The surface this antibody Fv covers on plant diphthamide biosynthesis protein 3 is made of short strands and loops, where prolines, cysteines and leucines form a largely nonpolar patch bordered by acidic residues and serines. All structures and outcomes here are computed, and none has been checked by experiment.

Target sequence: MSYDEVEIEDMEWSEELQAFTYPCPCGDLFQITKEELCLGEEIARCPSCSLFITVVYNPEDFAADPTPDPNSRKKPSPVAVA

Starting Fv: VH: QVQLQESGPGLVKPSETLSLTCTVSGGSISSSDHGWGWIRQPPGKGLEWIGSIDHLGIAFYNPSLKSRVTISVDTSKNQFSLKMNSMTAADTAVYYCARAGERIYEGGLVRRVAGFDYWGQGTLVTVSS VL: QSALTQPPSVSGAPGQRVAISCTGSSANVGAGSKVHWYQQLPRTAPKLLIYGNEYRASGVPDRFSGSQSGTSASLVITGLQPEDEADYFCQSFDVEEIMQVFGTGTKVTVL

Structure prediction before any mutation:
Amino acid sequence: MSYDEVEIEDMEWSEELQAFTYPCPCGDLFQITKEELCLGEEIARCPSCSLFITVVYNPEDFAADPTPDPNSRKKPSPVAVA
Amino acid sequence: QVQLQESGPGLVKPSETLSLTCTVSGGSISSSDHGWGWIRQPPGKGLEWIGSIDHLGIAFYNPSLKSRVTISVDTSKNQFSLKMNSMTAADTAVYYCARAGERIYEGGLVRRVAGFDYWGQGTLVTVSS
Amino acid sequence: QSALTQPPSVSGAPGQRVAISCTGSSANVGAGSKVHWYQQLPRTAPKLLIYGNEYRASGVPDRFSGSQSGTSASLVITGLQPEDEADYFCQSFDVEEIMQVFGTGTKVTVL
């Protein structure tokens, strides 16, 4: 059962993690990546404990083009993690 | 070096409200790298977590204290505060503020890990008539 | 009940090994929540000693080590020194109570 439901607008974008983050009561951050959101994922998990939250967002903000171009191969920008 | 300093009254009457402030120097309370906590210790006893707050002002509380505790942050003063209502003799303790979350490298990512790595020196609060 | 269980005291002669257990539950240590350890010298604030089960904080001698297995964690001090006489507390996060939980504390006495 999720710890909380959080609007994505209340989460903070982390360039370092390439993810939206939200404070976990354990002291770490719940995280959900942009890639996960694009796949319709709703769960942001804490890497340091077993808690998770449900992320509330408009799926259209991350959805793929409704009429996919067969040649459209968007390359994700690689981001080095320190 | 990050330093934390508690300030506030050392004596509180029963049923009144405790207000403590922690001033942070040598680091920024606005940083997303750390959380900020209040922990207390009755004389000769163990440690009890009161609550924590992050840079966004989102607070987490010990469920047994939550009904009478408020933690807040003032980024302009680089401070965070504890307010605890309805004090009783059982609340007599040394009160500590502390920083949480040392960064570690794990799985190719930089993370914030819970653990209180810097503590204030503590302030004794006595609840007495 | 939101305390991790530790022995009230342990003792050893200088140079000996002592171990301090920290017994939690399936809701904290057993749920995968990391364990941290603190040393508290008399009349001082706690000092972080071990974090993330096994990592030594800056400046902590390598004679201090931590480990975790199942619902329990352990702090080991080898080569016990007179300055190690202190109180020691473990800490973990409880995912059912949604709170940070400290251990009951262990007094280490150097004989």

Binder residues carry H: for the heavy chain or L: for the light, and target residues have no prefix. Numbering runs sequentially along each chain. Each mutant is made from and compared with the incumbent, the best design so far.

With L:F93V, predicted affinity is far lower. In CDR-L3, L:Phe93 lies across Pro25, Cys26, Cys49 and Leu51, whereas valine reaches only Cys26. CDR-L1 picks up contacts with Cys49 and Ser50, but the short side chain probably leaves too much of the nonpolar patch uncovered.

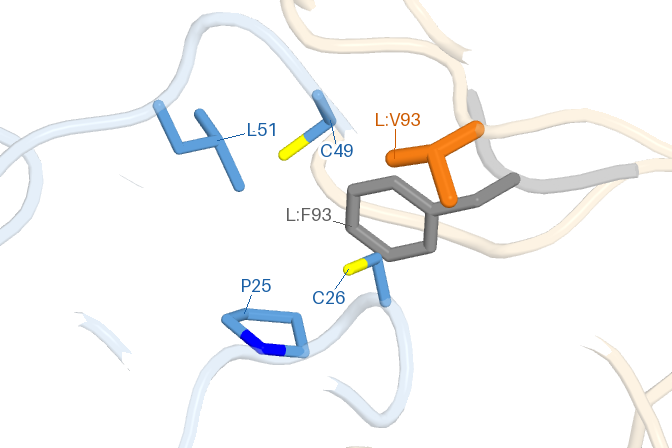
L:F93V, with the old side chain gray, the new one orange, and target Pro25, Cys26, Cys49 and Leu51 blue. Throughout, dashed lines are the polar contacts of just the one model drawn; the text goes by what most predictions agree on, which may be fewer bonds.

The next mutant combines H:L109R, H:R112Y, L:F93L and L:I98L, and computed binding goes down. In CDR-H3, H:Arg109 only grazes the target, while H:Tyr112 rests against Pro47, giving up the original arginine's contact with Leu29 and hydrogen bond to the Gly27 backbone. Both new CDR-L3 leucines lose Pro25, and the salt bridge from H:Arg103 to Glu16 disappears. Any of these losses could contribute.

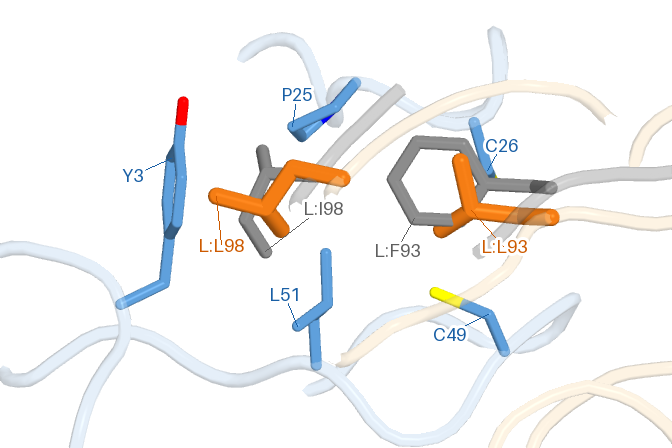
L:F93L and L:I98L with Tyr3, Pro25, Cys26, Cys49 and Leu51.

H:F60L leaves predicted affinity about the same. This CDR-H2 phenylalanine spans Pro23, Cys24 and Pro25, and leucine keeps only Pro25. New contacts from H:His55 to Pro23, H:Leu56 to Tyr22 and H:Ser32 to Glu12 may compensate. The starting design remains the incumbent.

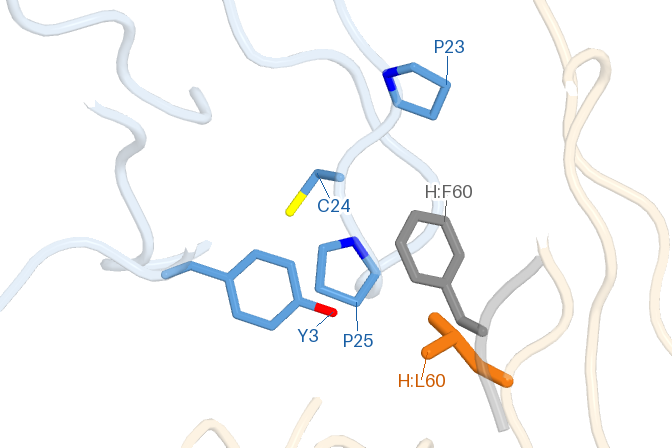
H:F60L beside Tyr3, Pro23, Cys24 and Pro25.

Predicted affinity increases with L:G30V, which becomes the incumbent. Neither glycine nor valine at this CDR-L1 position holds a lasting contact with the target, and L:Val95 loses its contact with Leu51, so the contacts do not explain the gain. Valine might restrict the loop's flexibility.

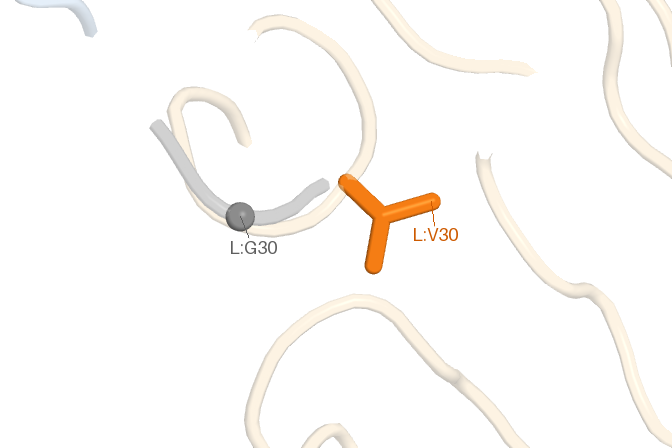
L:G30V, with the old binder overlaid on the new pose and no target residue near enough to draw.

L:F93E sends computed binding sharply down. The mutant has no reliably modelled arrangement on the target, so its contacts cannot be read. A likely cause is the cost of burying a charge where the ring covered proline, cysteine and leucine.

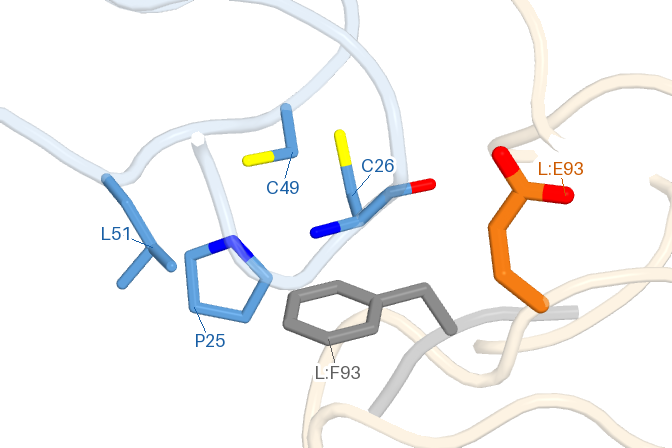
L:F93E with Pro25, Cys26, Cys49 and Leu51.

For L:F93Y, predicted affinity is also much lower. Tyrosine touches the same residues as phenylalanine, but nearby L:Gln100 loses its hydrogen bond to the Pro25 backbone. The added hydroxyl may be hard to accommodate, even though the ring still fits.

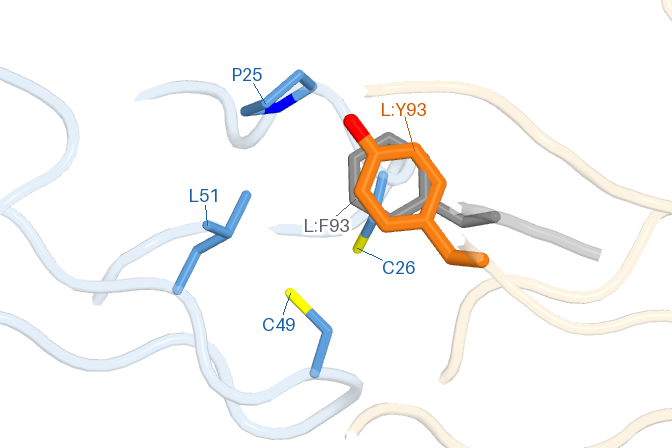
L:F93Y beside Pro25, Cys26, Cys49 and Leu51.

Pairing H:R103K with L:F93L leaves computed binding essentially unchanged, and neither is kept. Lysine preserves the positive charge and the salt bridge to Glu16. Leucine holds Pro25 and Cys26 but releases Cys49 and Leu51, while CDR-L1 gains backbone hydrogen bonds to Ser48 and Ser50. In this setting, a fairly large nonpolar side chain seems able to replace the ring.

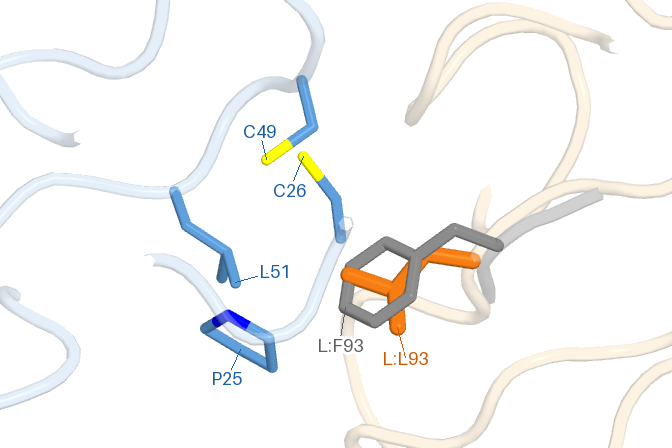
L:F93L with Pro25, Cys26, Cys49 and Leu51.

With L:G32S, predicted affinity holds steady, and the incumbent stays. The CDR-L1 glycine skims Ser48, Cys49 and Ser50, whereas serine forms a backbone-to-backbone hydrogen bond with Ser50. The heavy chain both gains and loses contacts around Pro23, and the extra bond brings no evident net benefit.

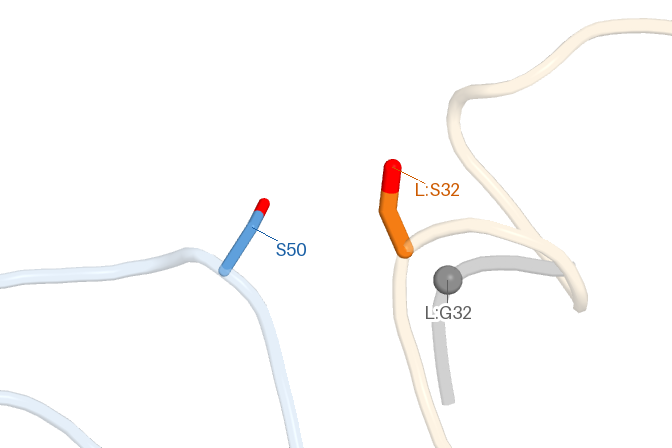
L:G32S next to Ser50.

When H:V113P, L:G32D, L:F93L and L:I98L come together, predicted affinity decreases steeply. H:Pro113, like the valine before it, hardly meets the target, and L:Asp32 bonds to the Ser50 backbone. L:Leu93 loses Cys49, and L:Leu98 loses Pro25. Poorer coverage of the patch, a proline constraining CDR-H3 or the new charge could each be responsible.

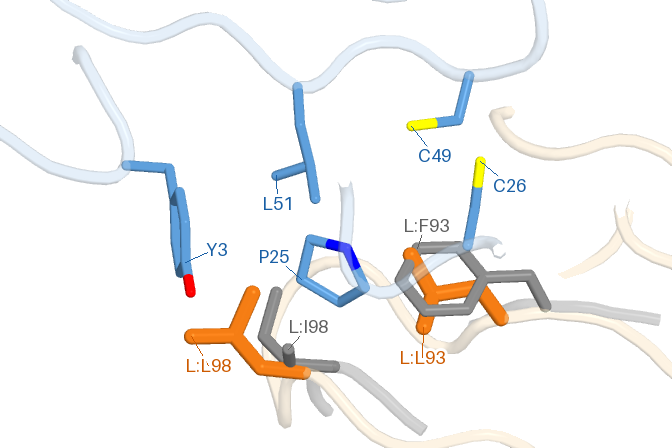
L:F93L and L:I98L beside Tyr3, Pro25, Cys26, Cys49 and Leu51.

The mutant carrying H:H55K, H:I58M, L:I98V and L:Q100I has far lower predicted affinity. H:Lys55 turns a hydrogen bond with Glu12 into a salt bridge, and H:Met58 retains Tyr22 and Pro23. In CDR-L3, L:Val98 no longer reaches Leu51, and the L:Ile100 side chain cannot make glutamine's hydrogen bonds to the backbone of Pro25 and Cys26. These light-chain losses are plausible causes, though neither is tested alone.

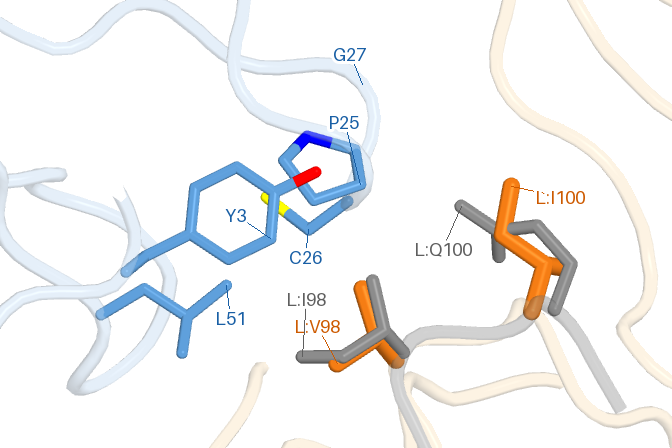
L:I98V and L:Q100I with Tyr3, Pro25, Cys26, Gly27 and Leu51.

With H:I58V and L:S33P, computed binding goes up, and both pass into the incumbent. The smaller H:Val58 still meets Tyr22 and Pro23. In CDR-L1, proline settles against Cys26 and Ser48, where serine made only glancing contact with the target. H:Arg111 lets go of Pro47, and L:Phe93 of Cys49. Proline's added contact or rigidity may help, but its effect cannot be separated from the valine's.

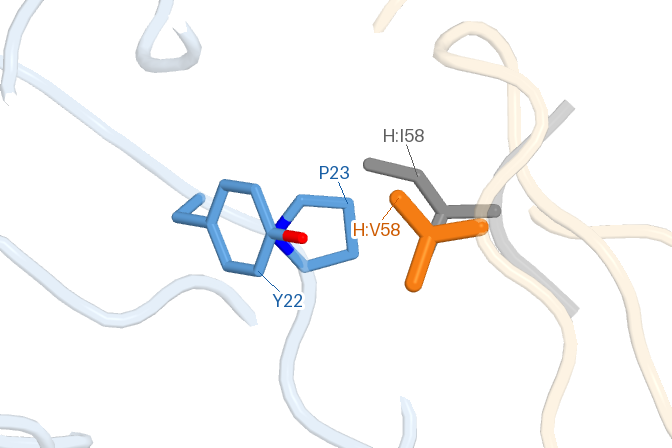
H:I58V beside Tyr22 and Pro23.

L:V95E makes little difference to predicted affinity and is set aside. The CDR-L3 valine only brushes the target, while glutamate lies against Cys49 and hydrogen-bonds to the side chain and backbone of Ser50. L:Pro33 loses Cys26 and Ser48, which may cancel the benefit.

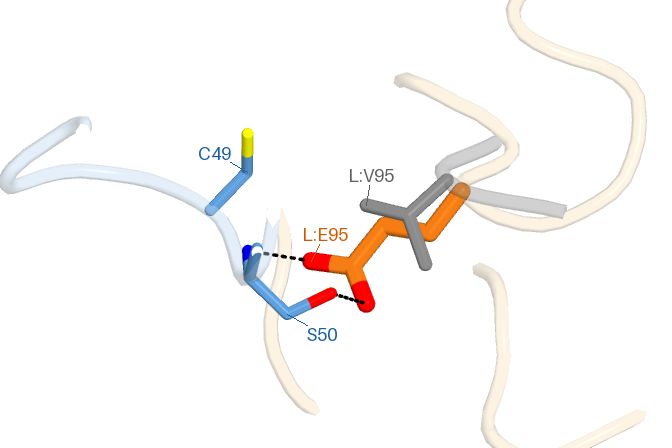
L:V95E near Cys49 and Ser50, with the old binder overlaid on the new pose.

Combining H:G35N, H:G57R, L:G32T and L:V95E gives higher predicted affinity and a new incumbent. L:Glu95 again engages Cys49 and Ser50. H:Asn35 and L:Thr32 make only faint contact and H:Arg57 none that persists, though H:His55 gains Pro23 and H:Leu56 gains Tyr22. Since L:V95E alone is neutral, the gain appears to need at least one of the glycine replacements, perhaps through an effect on loop shape.

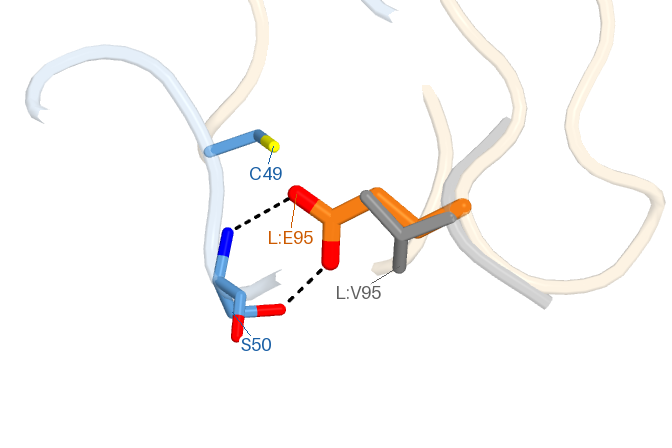
L:V95E with Cys49 and Ser50.

Computed binding stays level with H:D54S, which is not kept. Serine touches Pro23 as aspartate does, and neighbouring CDR-H2 contacts shuffle around Tyr22 and Pro23. The negative charge here appears dispensable.

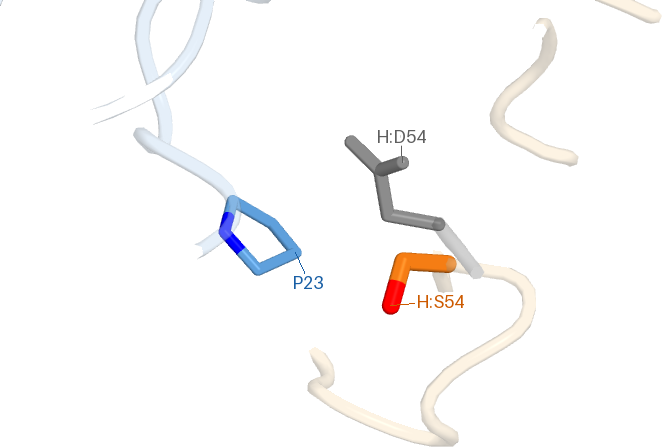
H:D54S beside Pro23.

H:D54S together with H:A114M again leaves predicted affinity about where it was, and the incumbent stands. Serine keeps Pro23, and methionine extends from CDR-H3 onto Cys26 and Gly27, which alanine scarcely reaches. However, H:Arg112 loses its hydrogen bond to the Gly27 backbone, possibly an even trade.

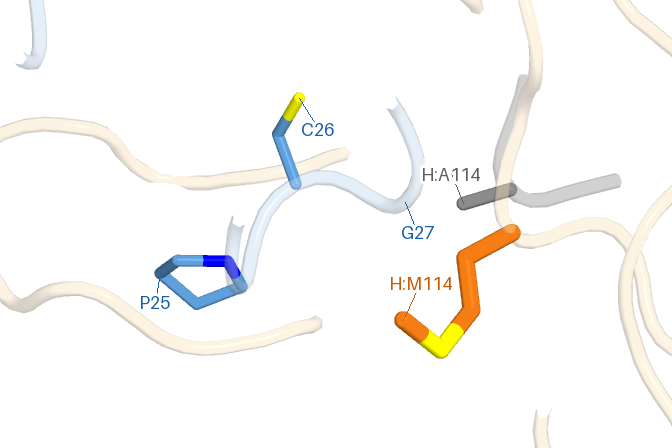
H:A114M with Pro25, Cys26 and Gly27.

The best design overall carries H:G35N, H:G57R, H:I58V, L:G30V, L:G32T, L:S33P and L:V95E. Its predicted affinity is far higher than that of the start, and its interface is modelled with confidence.

Final Fv: VH: QVQLQESGPGLVKPSETLSLTCTVSGGSISSSDHNWGWIRQPPGKGLEWIGSIDHLRVAFYNPSLKSRVTISVDTSKNQFSLKMNSMTAADTAVYYCARAGERIYEGGLVRRVAGFDYWGQGTLVTVSS VL: QSALTQPPSVSGAPGQRVAISCTGSSANVVATPKVHWYQQLPRTAPKLLIYGNEYRASGVPDRFSGSQSGTSASLVITGLQPEDEADYFCQSFDEEEIMQVFGTGTKVTVL

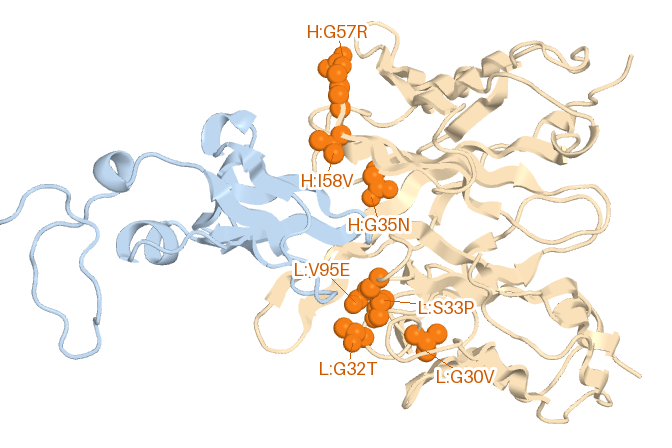
The final complex, with the target pale blue, the binder pale orange and side chains that differ from the start as orange spheres.

The predictions favor nonpolar cover over Pro25, Cys26, Cys49 and Leu51, supplied by L:Phe93 with L:Ile98 alongside. Light position 93 calls for a large hydrophobic side chain: leucine is tolerated in one combination, while valine, glutamate and tyrosine are to be avoided. Every mutant that alters L:Ile98, or L:Gln100 with its hydrogen bonds to the target backbone, has lower predicted affinity, although always amid other changes.

Around this core, the favored design offers Glu16 a positive charge at heavy position 103 and anchors H:Arg112 along Gly27, Asp28 and Leu29. H:His55 and L:Glu95 provide polar partners for Glu12 and Ser50. Nonpolar H:Val58 and H:Phe60 cover Tyr22 through Pro25, with some latitude in size. Added contacts at the rim do not by themselves ensure higher predicted affinity. Each improving mutant replaces a glycine or introduces a proline, which suggests that the predictions favor firmer loops around an intact hydrophobic centre.